# Nanobody changes against the protease adaptor ClpS

The target is Clp protease ClpS from the Bacteroidota/Chlorobiota group.

Target sequence: MQQTEEITSPVDIDTTTSGFTLILFNDAHHEFDEVINQVMLATGYGYDKAESITLEAHNKGRAAVIAGELDKCLSVQSVLEEIALRTSIEVNA

Starting nanobody, numbered straight along the chain rather than by an antibody scheme: QVQLQESGGGLVQPGGSLRLSCSASGSDFNFNVMGWYRQALGKQRELVANIFKSRRTNYIDSVKGRFTISRDNAKNMVYLQMNSLKPEDTAVYFCNAIHRGKFNPGNDLEYWGQGTQVTVSS

Every structure and every binding outcome below was computed with a structure prediction model; nothing was measured in the lab.

## F103D

The reference, meaning the best design so far, was at this point the starting nanobody. Its F103 sits in CDR3 and was buried among the target's L24, F25, N26, D27, H30, V35, T54, A57, H58 and L85. The backbone at 103 also hydrogen-bonded with the backbone of the target's D27 and H30. The change put a short, negatively charged aspartate there.

Predicted affinity flag for F103D: DOWN, by a wide margin. The reference stayed as it was. The model gave no dependable placement for D103, so its new contacts can't be read. The likely reason is that a charged side chain is a poor substitute for an aromatic ring in a largely greasy pocket.

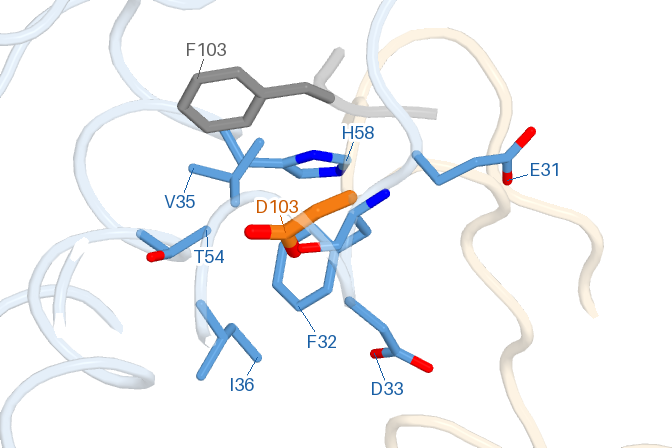
Close-up of F103D laid onto the earlier design's pose, with the old side chain in gray, the new one in orange and target residues including F32, V35, T54 and H58 in blue. Only one of the repeated predictions is pictured each time, with dashes for its possible hydrogen bonds; the description keeps to bonds found in a majority of the models.

## G101P and L109E

Both changes fell in CDR3. G101 made a backbone-to-backbone hydrogen bond with the target's F32, while L109 had no steady contact with the target.

With G101P and L109E, the binder was predicted to hold the target more firmly, and this double mutant became the reference. P101 kept the backbone bond to the target's F32, and E109 still touched nothing steadily. The contacts therefore don't explain the gain, and the two changes weren't separated.

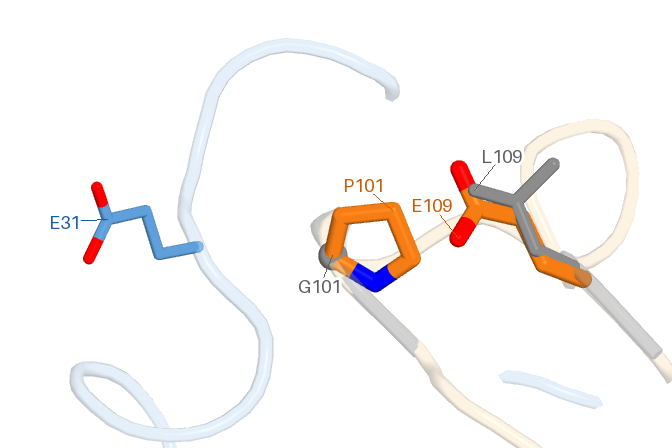
Close-up of G101P and L109E, with the target's E31 drawn.

## R56I

R56, in CDR2, packed against the target's D48 and formed a salt bridge with its E51. Isoleucine is greasy and carries no charge, so the change removed any chance of that bridge.

With R56I in place, the binder appeared to match the reference in the prediction, and the reference was kept. I56 still packed on the target's D48, but the salt bridge was gone, as was a hydrogen bond from the binder's S54 to D48. The bridge was probably worth little overall, since charged groups at a surface give up favorable contact with water when they pair.

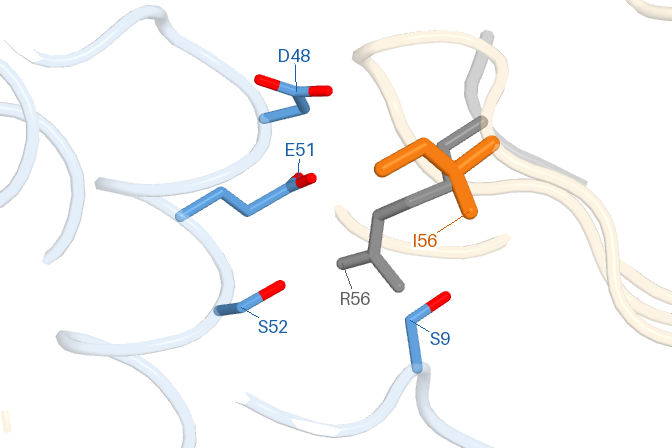
Close-up of R56I, with the target's S9, D48, E51 and S52 drawn.

## Y59L

Y59 lies toward the end of CDR2 and had no steady contact with the target. The change replaced its aromatic ring and hydroxyl with a smaller, wholly greasy side chain.

The Y59L mutant kept its predicted affinity, and the reference was unchanged. L59 made no steady contact either, which fits a position that plays little direct part in the interface.

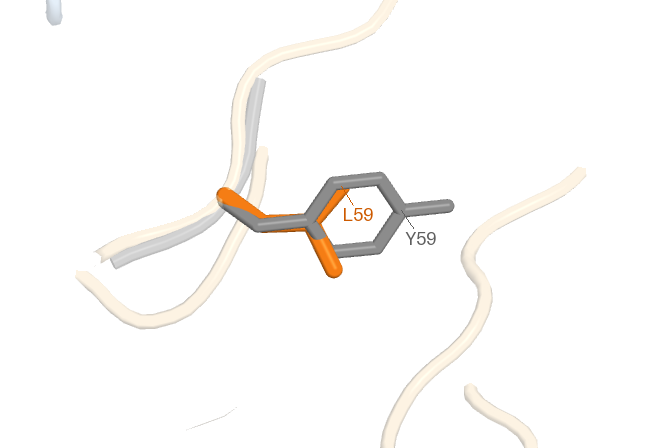
Close-up of Y59L, where no target residue is close enough to be drawn.

## N32R and R56Y

This mutant changed two loops at once. N32 in CDR1 hydrogen-bonded to the target's D33, and R56 in CDR2 packed on D48 and bridged to E51. The first change added a long, positively charged side chain; the second swapped a positive charge for an aromatic ring.

So here's the deal with the N32R and R56Y mutant: it was predicted to bind the target much worse, and the reference stood. Neither new residue was placed with confidence, so there were no contacts to interpret. Charge alone wouldn't have foretold this, because an arginine at 32 could in principle suit the target's acidic D33. Which change did the harm is unknown.

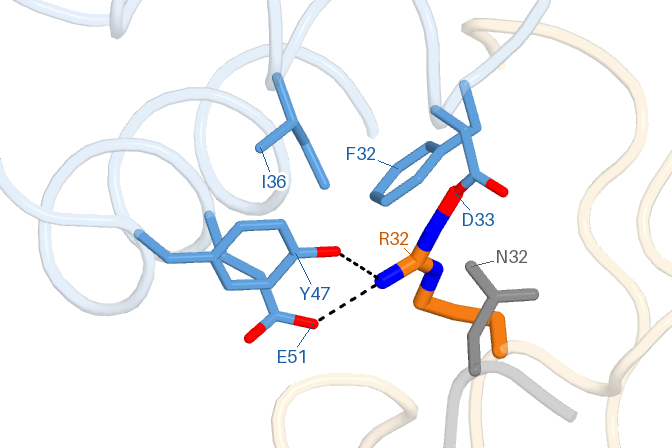
Close-up of N32R, with the target's F32, D33, I36, Y47 and E51 drawn.

## R100L and P105E

Both positions are in CDR3. In the reference, R100 formed a salt bridge with the target's E6 and packed on F32, L55 and H58, while P105 packed on H58.

Bearing R100L and P105E, the binder was predicted to bind the target far less strongly, so the reference remained. L100 kept its packing on the target's F32 and H58 but lost L55 and the bridge to E6. E105 touched H58 and N59 and sat close to the target's E5. Repulsion between those two negative charges probably contributed, though the paired changes can't be told apart.

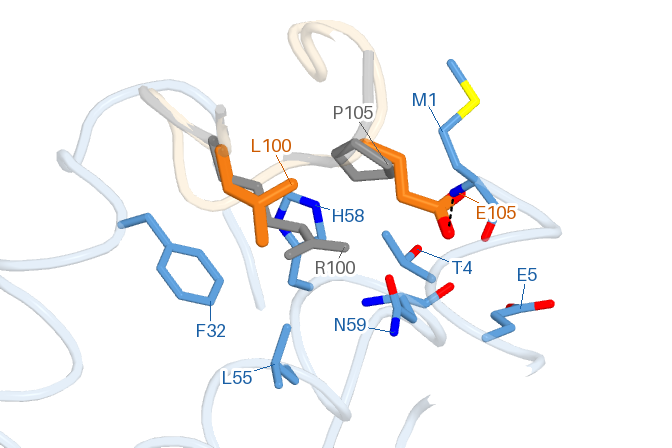
Close-up of R100L and P105E, with target residues including E5, F32, L55, H58 and N59 drawn.

## R56T and F103L

Here the CDR2 arginine that packed on the target's D48 and bridged to E51 became a small, polar threonine. In CDR3, the deeply packed F103 became leucine, which is greasy but smaller and lacks a ring.

Predicted affinity flag for R56T with F103L: DOWN. The reference was kept. T56 made only slight contact with the target's D48. L103 kept its backbone bonds with D27 and H30 and packed on N26, F32, V35, T54 and H58, but no longer on L24, F25, A57 or L85. Backbone hydrogen bonds from the binder's K102 and N104 to H58 also vanished, despite a few new CDR2 contacts. Leucine probably filled the pocket less completely, although the threonine may have played a part.

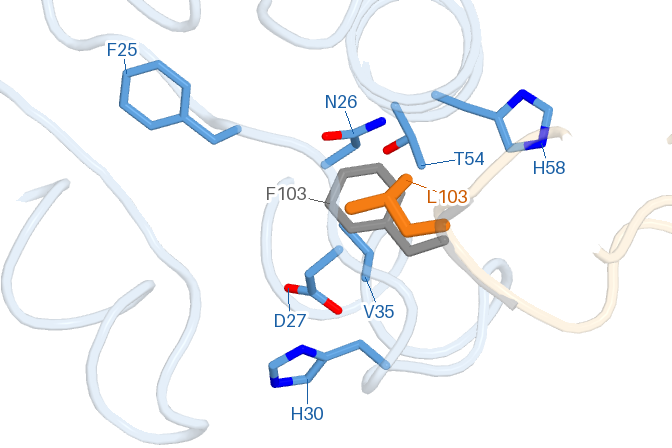
Close-up of F103L, with the target's F25, N26, D27, H30, V35, T54 and H58 drawn.

## F52Y

F52, in CDR2, packed on the target's E51 and L55. The change kept the aromatic ring and added a hydroxyl group.

With F52Y, the binder was predicted to hold the target more firmly, and the mutant became the reference. Y52 still packed on the target's E51 and L55. It also packed on E6, hydrogen-bonded to it, and made another hydrogen bond to the backbone of I7. Nearby, the binder's L47 packed on E6 and its N50 bonded to the backbone of I7. The likely benefit is that tyrosine offers polar contacts while retaining the ring.

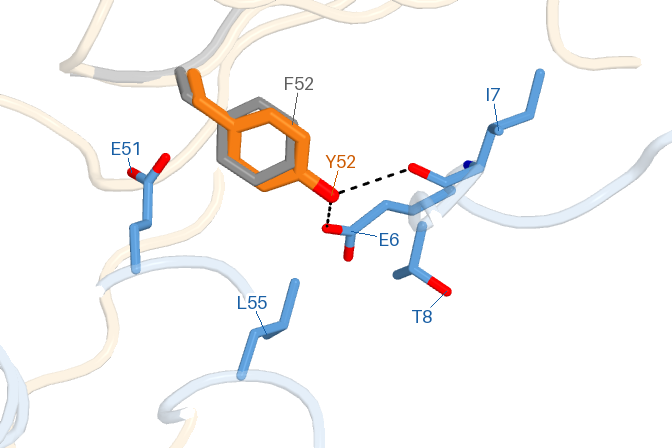
Close-up of F52Y, with the target's E6, I7, T8, E51 and L55 drawn.

## R55G and R100M

R55 in CDR2 had no steady target contact. R100 in CDR3 packed on the target's F32, L55 and H58 and bridged to E6. The changes removed one side chain altogether and replaced the other with a long, uncharged one.

With R55G and R100M in place, the binder appeared to outbind the reference in the prediction, and it took over as the reference. M100 held on to the target's F32, L55 and H58 without the bridge to E6. The backbones of the binder's K53 and S54 gained hydrogen bonds to E51, while Y52 lost its bond to E6 and N50 its bond to I7. Methionine's greasy chain probably suits F32 and L55, but the glycine may deserve some or all of the credit.

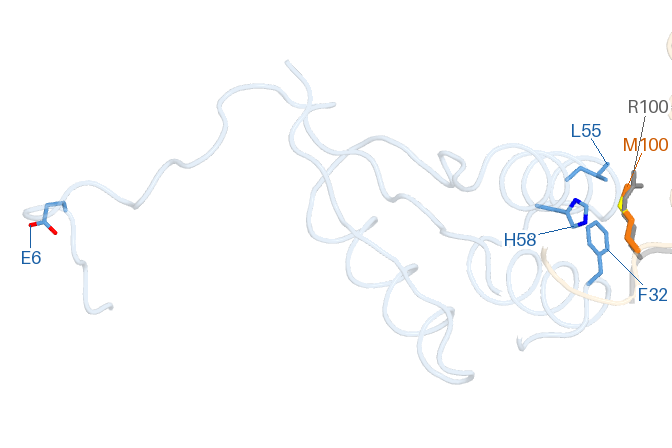
Close-up of R100M, with the target's E6, F32, L55 and H58 drawn.

## M100V and F103L

Both CDR3 side chains became smaller in this mutant. M100 packed on the target's F32, L55 and H58, and F103 still filled the pocket lined by residues such as L24, F25, V35, A57 and L85.

The M100V and F103L mutant lost predicted affinity, and the reference was retained. V100 touched the target's F32 and H58 but not L55. L103 kept its backbone bonds with D27 and H30, yet its packing shrank to N26, D27 and V35. Reduced greasy contact is the likely cause, with the two contributions unseparated.

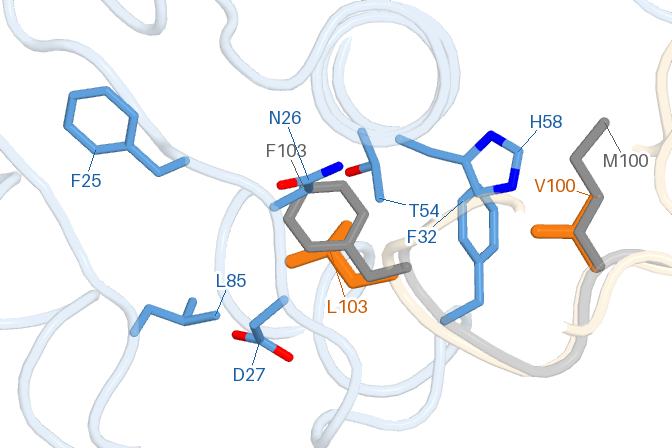
Close-up of F103L and M100V, the old binder laid onto the new pose, with target residues including F25, F32, T54, H58 and L85 drawn.

## P101L and N104E

P101 in CDR3 carried the backbone bond with the target's F32. Close by, N104 packed on D27 and A28, and its backbone hydrogen-bonded to H58. The changes replaced the proline with a greasy, more flexible residue and gave position 104 a negative charge.

So here's the deal with the P101L and N104E mutant: it was predicted to bind the target about the same, and the reference didn't move. L101 and E104 kept all the contacts listed for the residues they replaced, which fits the flat result.

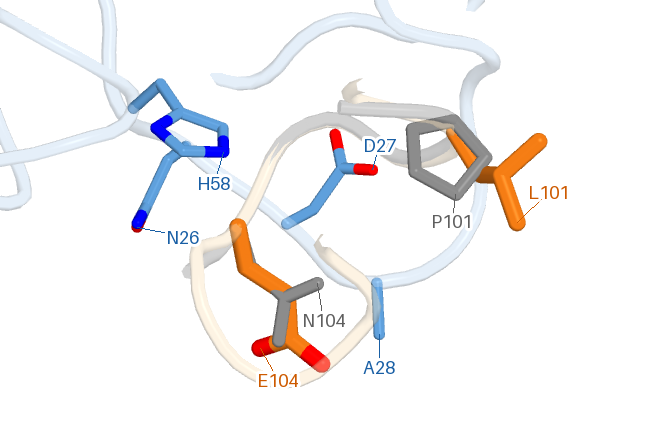
Close-up of N104E and P101L, with the target's N26, D27, A28 and H58 drawn.

## K53N and F103S

K53 in CDR2 formed a salt bridge with the target's D33, and its backbone hydrogen-bonded to E51. F103 remained the deeply packed CDR3 residue. The changes exchanged a charged side chain for a neutral one and a large ring for a tiny polar group.

Bearing K53N and F103S, the binder was predicted to bind the target far less strongly, leaving the reference in place. The model set the nanobody in a different pose, with neither N53 nor S103 in steady contact with the target. Serine is probably too small and polar to replace the phenylalanine, but the lysine change came with it and could have added to the loss.

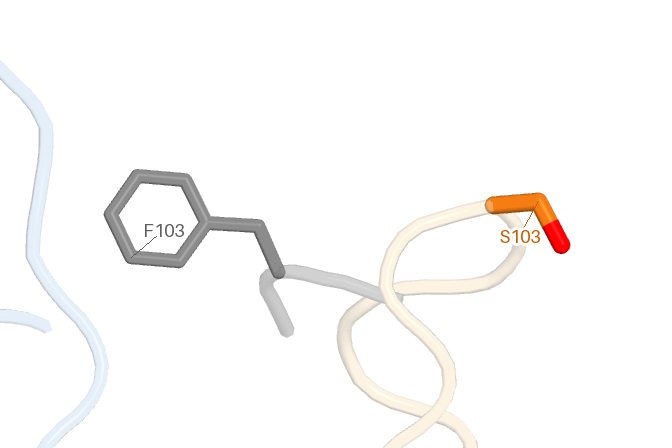
Close-up of F103S, the old binder laid onto the new pose, where no target residue is close enough to be drawn.

## N104L

This mutant changed N104 alone. The asparagine packed on the target's D27 and A28, with a backbone hydrogen bond to H58; leucine is similar in size but greasy.

Predicted affinity flag for N104L: FLAT. The reference was kept. L104 still packed on the target's D27 and A28, but the backbone bond to H58 was gone. That bond was perhaps worth little, or its loss was offset elsewhere.

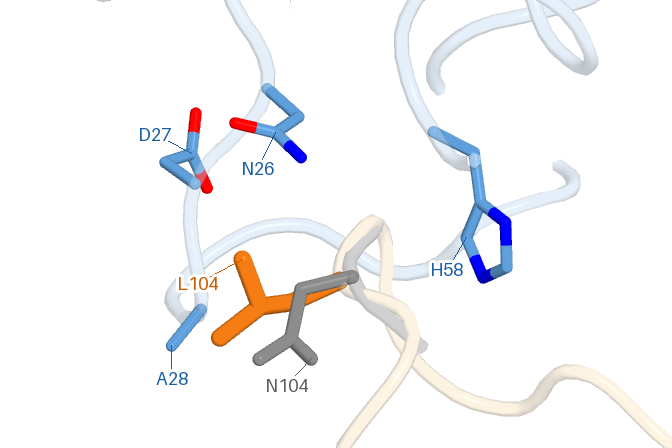
Close-up of N104L, the old binder laid onto the new pose, with the target's N26, D27, A28 and H58 drawn.

## S54D

S54, in CDR2, packed on the target's Y47 and D48 and hydrogen-bonded to E51 through both its backbone and its side chain. Aspartate is a little larger and negatively charged.

With S54D, the binder was predicted to hold the target much less firmly, and the reference stayed. D54 still packed on the target's Y47 and D48, and now on E51, but its hydrogen bonds to E51 were gone. The backbone bond from the binder's K53 to E51 was lost too. Repulsion between D54 and the acidic E51 is the likely reason.

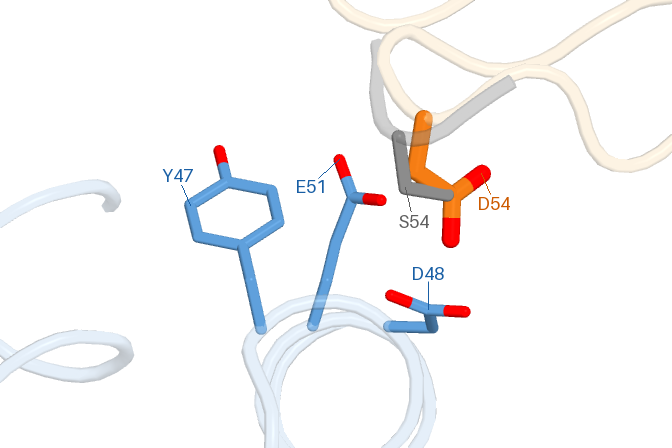
Close-up of S54D, with the target's Y47, D48 and E51 drawn.

## R56I and T57A

The R56I change returned, now on a different reference and beside a second CDR2 change. R56 bridged to the target's E51, while T57 had no steady contact. Alanine at 57 is smaller and lacks the hydroxyl.

With R56I and T57A in place, the binder appeared to outbind the reference in the prediction, and the double mutant became the new reference. I56 packed on the target's D48 in place of the bridge to E51, and A57 still touched nothing steadily. The binder's K53 also lost its salt bridge with D33. These contacts don't account for the gain, and R56I alone had been neutral on the earlier reference.

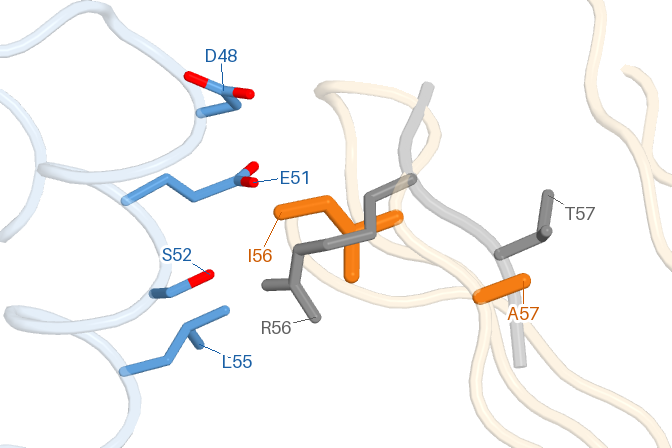
Close-up of R56I and T57A, with the target's D48, E51, S52 and L55 drawn.

## M100Y

M100 in CDR3 packed on the target's F32, L55 and H58. The change brought in a bulkier, more rigid aromatic side chain with a hydroxyl.

The M100Y mutant lost predicted affinity, and the reference was kept. Y100 packed on the same target residues, so the contacts don't explain the drop. A poorer fit for the stiffer ring is possible.

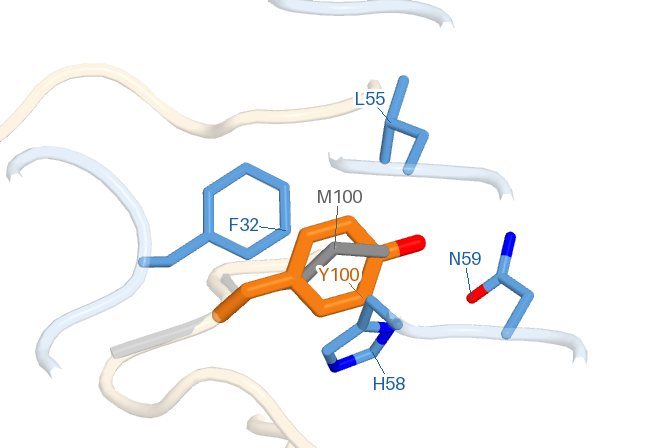
Close-up of M100Y, with the target's F32, L55, H58 and N59 drawn.

## D108Q

D108, near the end of CDR3, hydrogen-bonded to the target's H58. Glutamine is longer and still polar, but neutral.

So here's the deal with the D108Q mutant: it was predicted to bind the target worse, and the reference held. Q108 packed on the target's H58 without the hydrogen bond. Losing that bond, along with a negative charge that can suit a histidine, probably explains the drop.

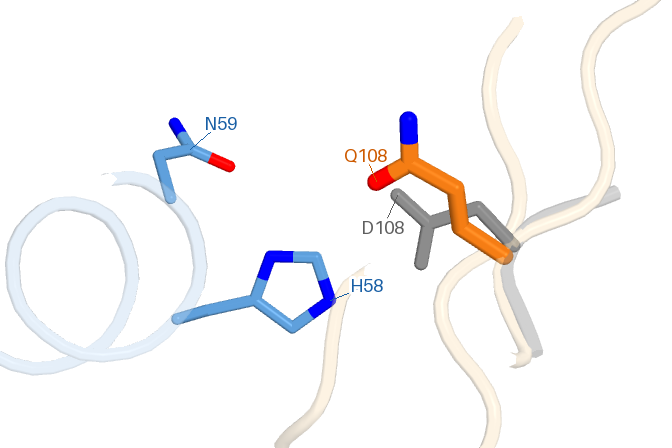
Close-up of D108Q, with the target's H58 and N59 drawn.

## Final design

The overall best was the R56I and T57A mutant, which also carried F52Y, R55G, R100M, G101P and L109E. It was predicted to bind far better than the starting nanobody.

Final nanobody sequence: QVQLQESGGGLVQPGGSLRLSCSASGSDFNFNVMGWYRQALGKQRELVANIYKSGIANYIDSVKGRFTISRDNAKNMVYLQMNSLKPEDTAVYFCNAIHMPKFNPGNDEEYWGQGTQVTVSS

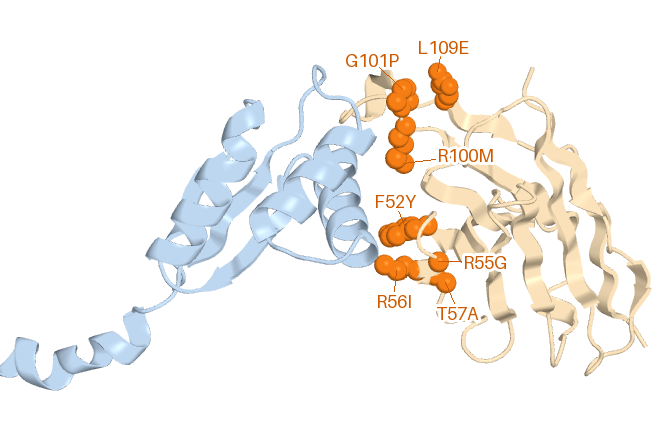
The whole final complex, with the target in pale blue, the binder in pale orange and side chains that differ from the start shown as orange spheres.

## What this target wants from a binder

The predictions favor a large aromatic side chain at 103, held in the pocket around the target's F25, V35, T54 and L85. Aspartate alone was much worse there, while leucine and serine also did poorly, though always alongside another change. At 100, they favor a long, uncharged, flexible side chain against F32, L55 and H58. Tyrosine alone was worse than methionine, but methionine's own gain came together with R55G.

In CDR2, tyrosine at 52 was favored over phenylalanine, although its early bond to E6 didn't last into the final design. Position 54 calls for a small polar residue such as serine beside E51, and 108 for aspartate facing H58. Positions 59 and 104 tolerated the changes tried, and 56 accepted isoleucine. The backbone bond at 101 survived glycine, proline and leucine alike.

The clearest thing to avoid is a negative charge beside the target's own acids, as with S54D near E51 and perhaps P105E near E5. That isn't a ban on acidic residues, since D108 appeared useful and E104 was tolerated in a double mutant. Nor do the predictions favor keeping every salt bridge: those from R56 and R100 disappeared from designs that still improved.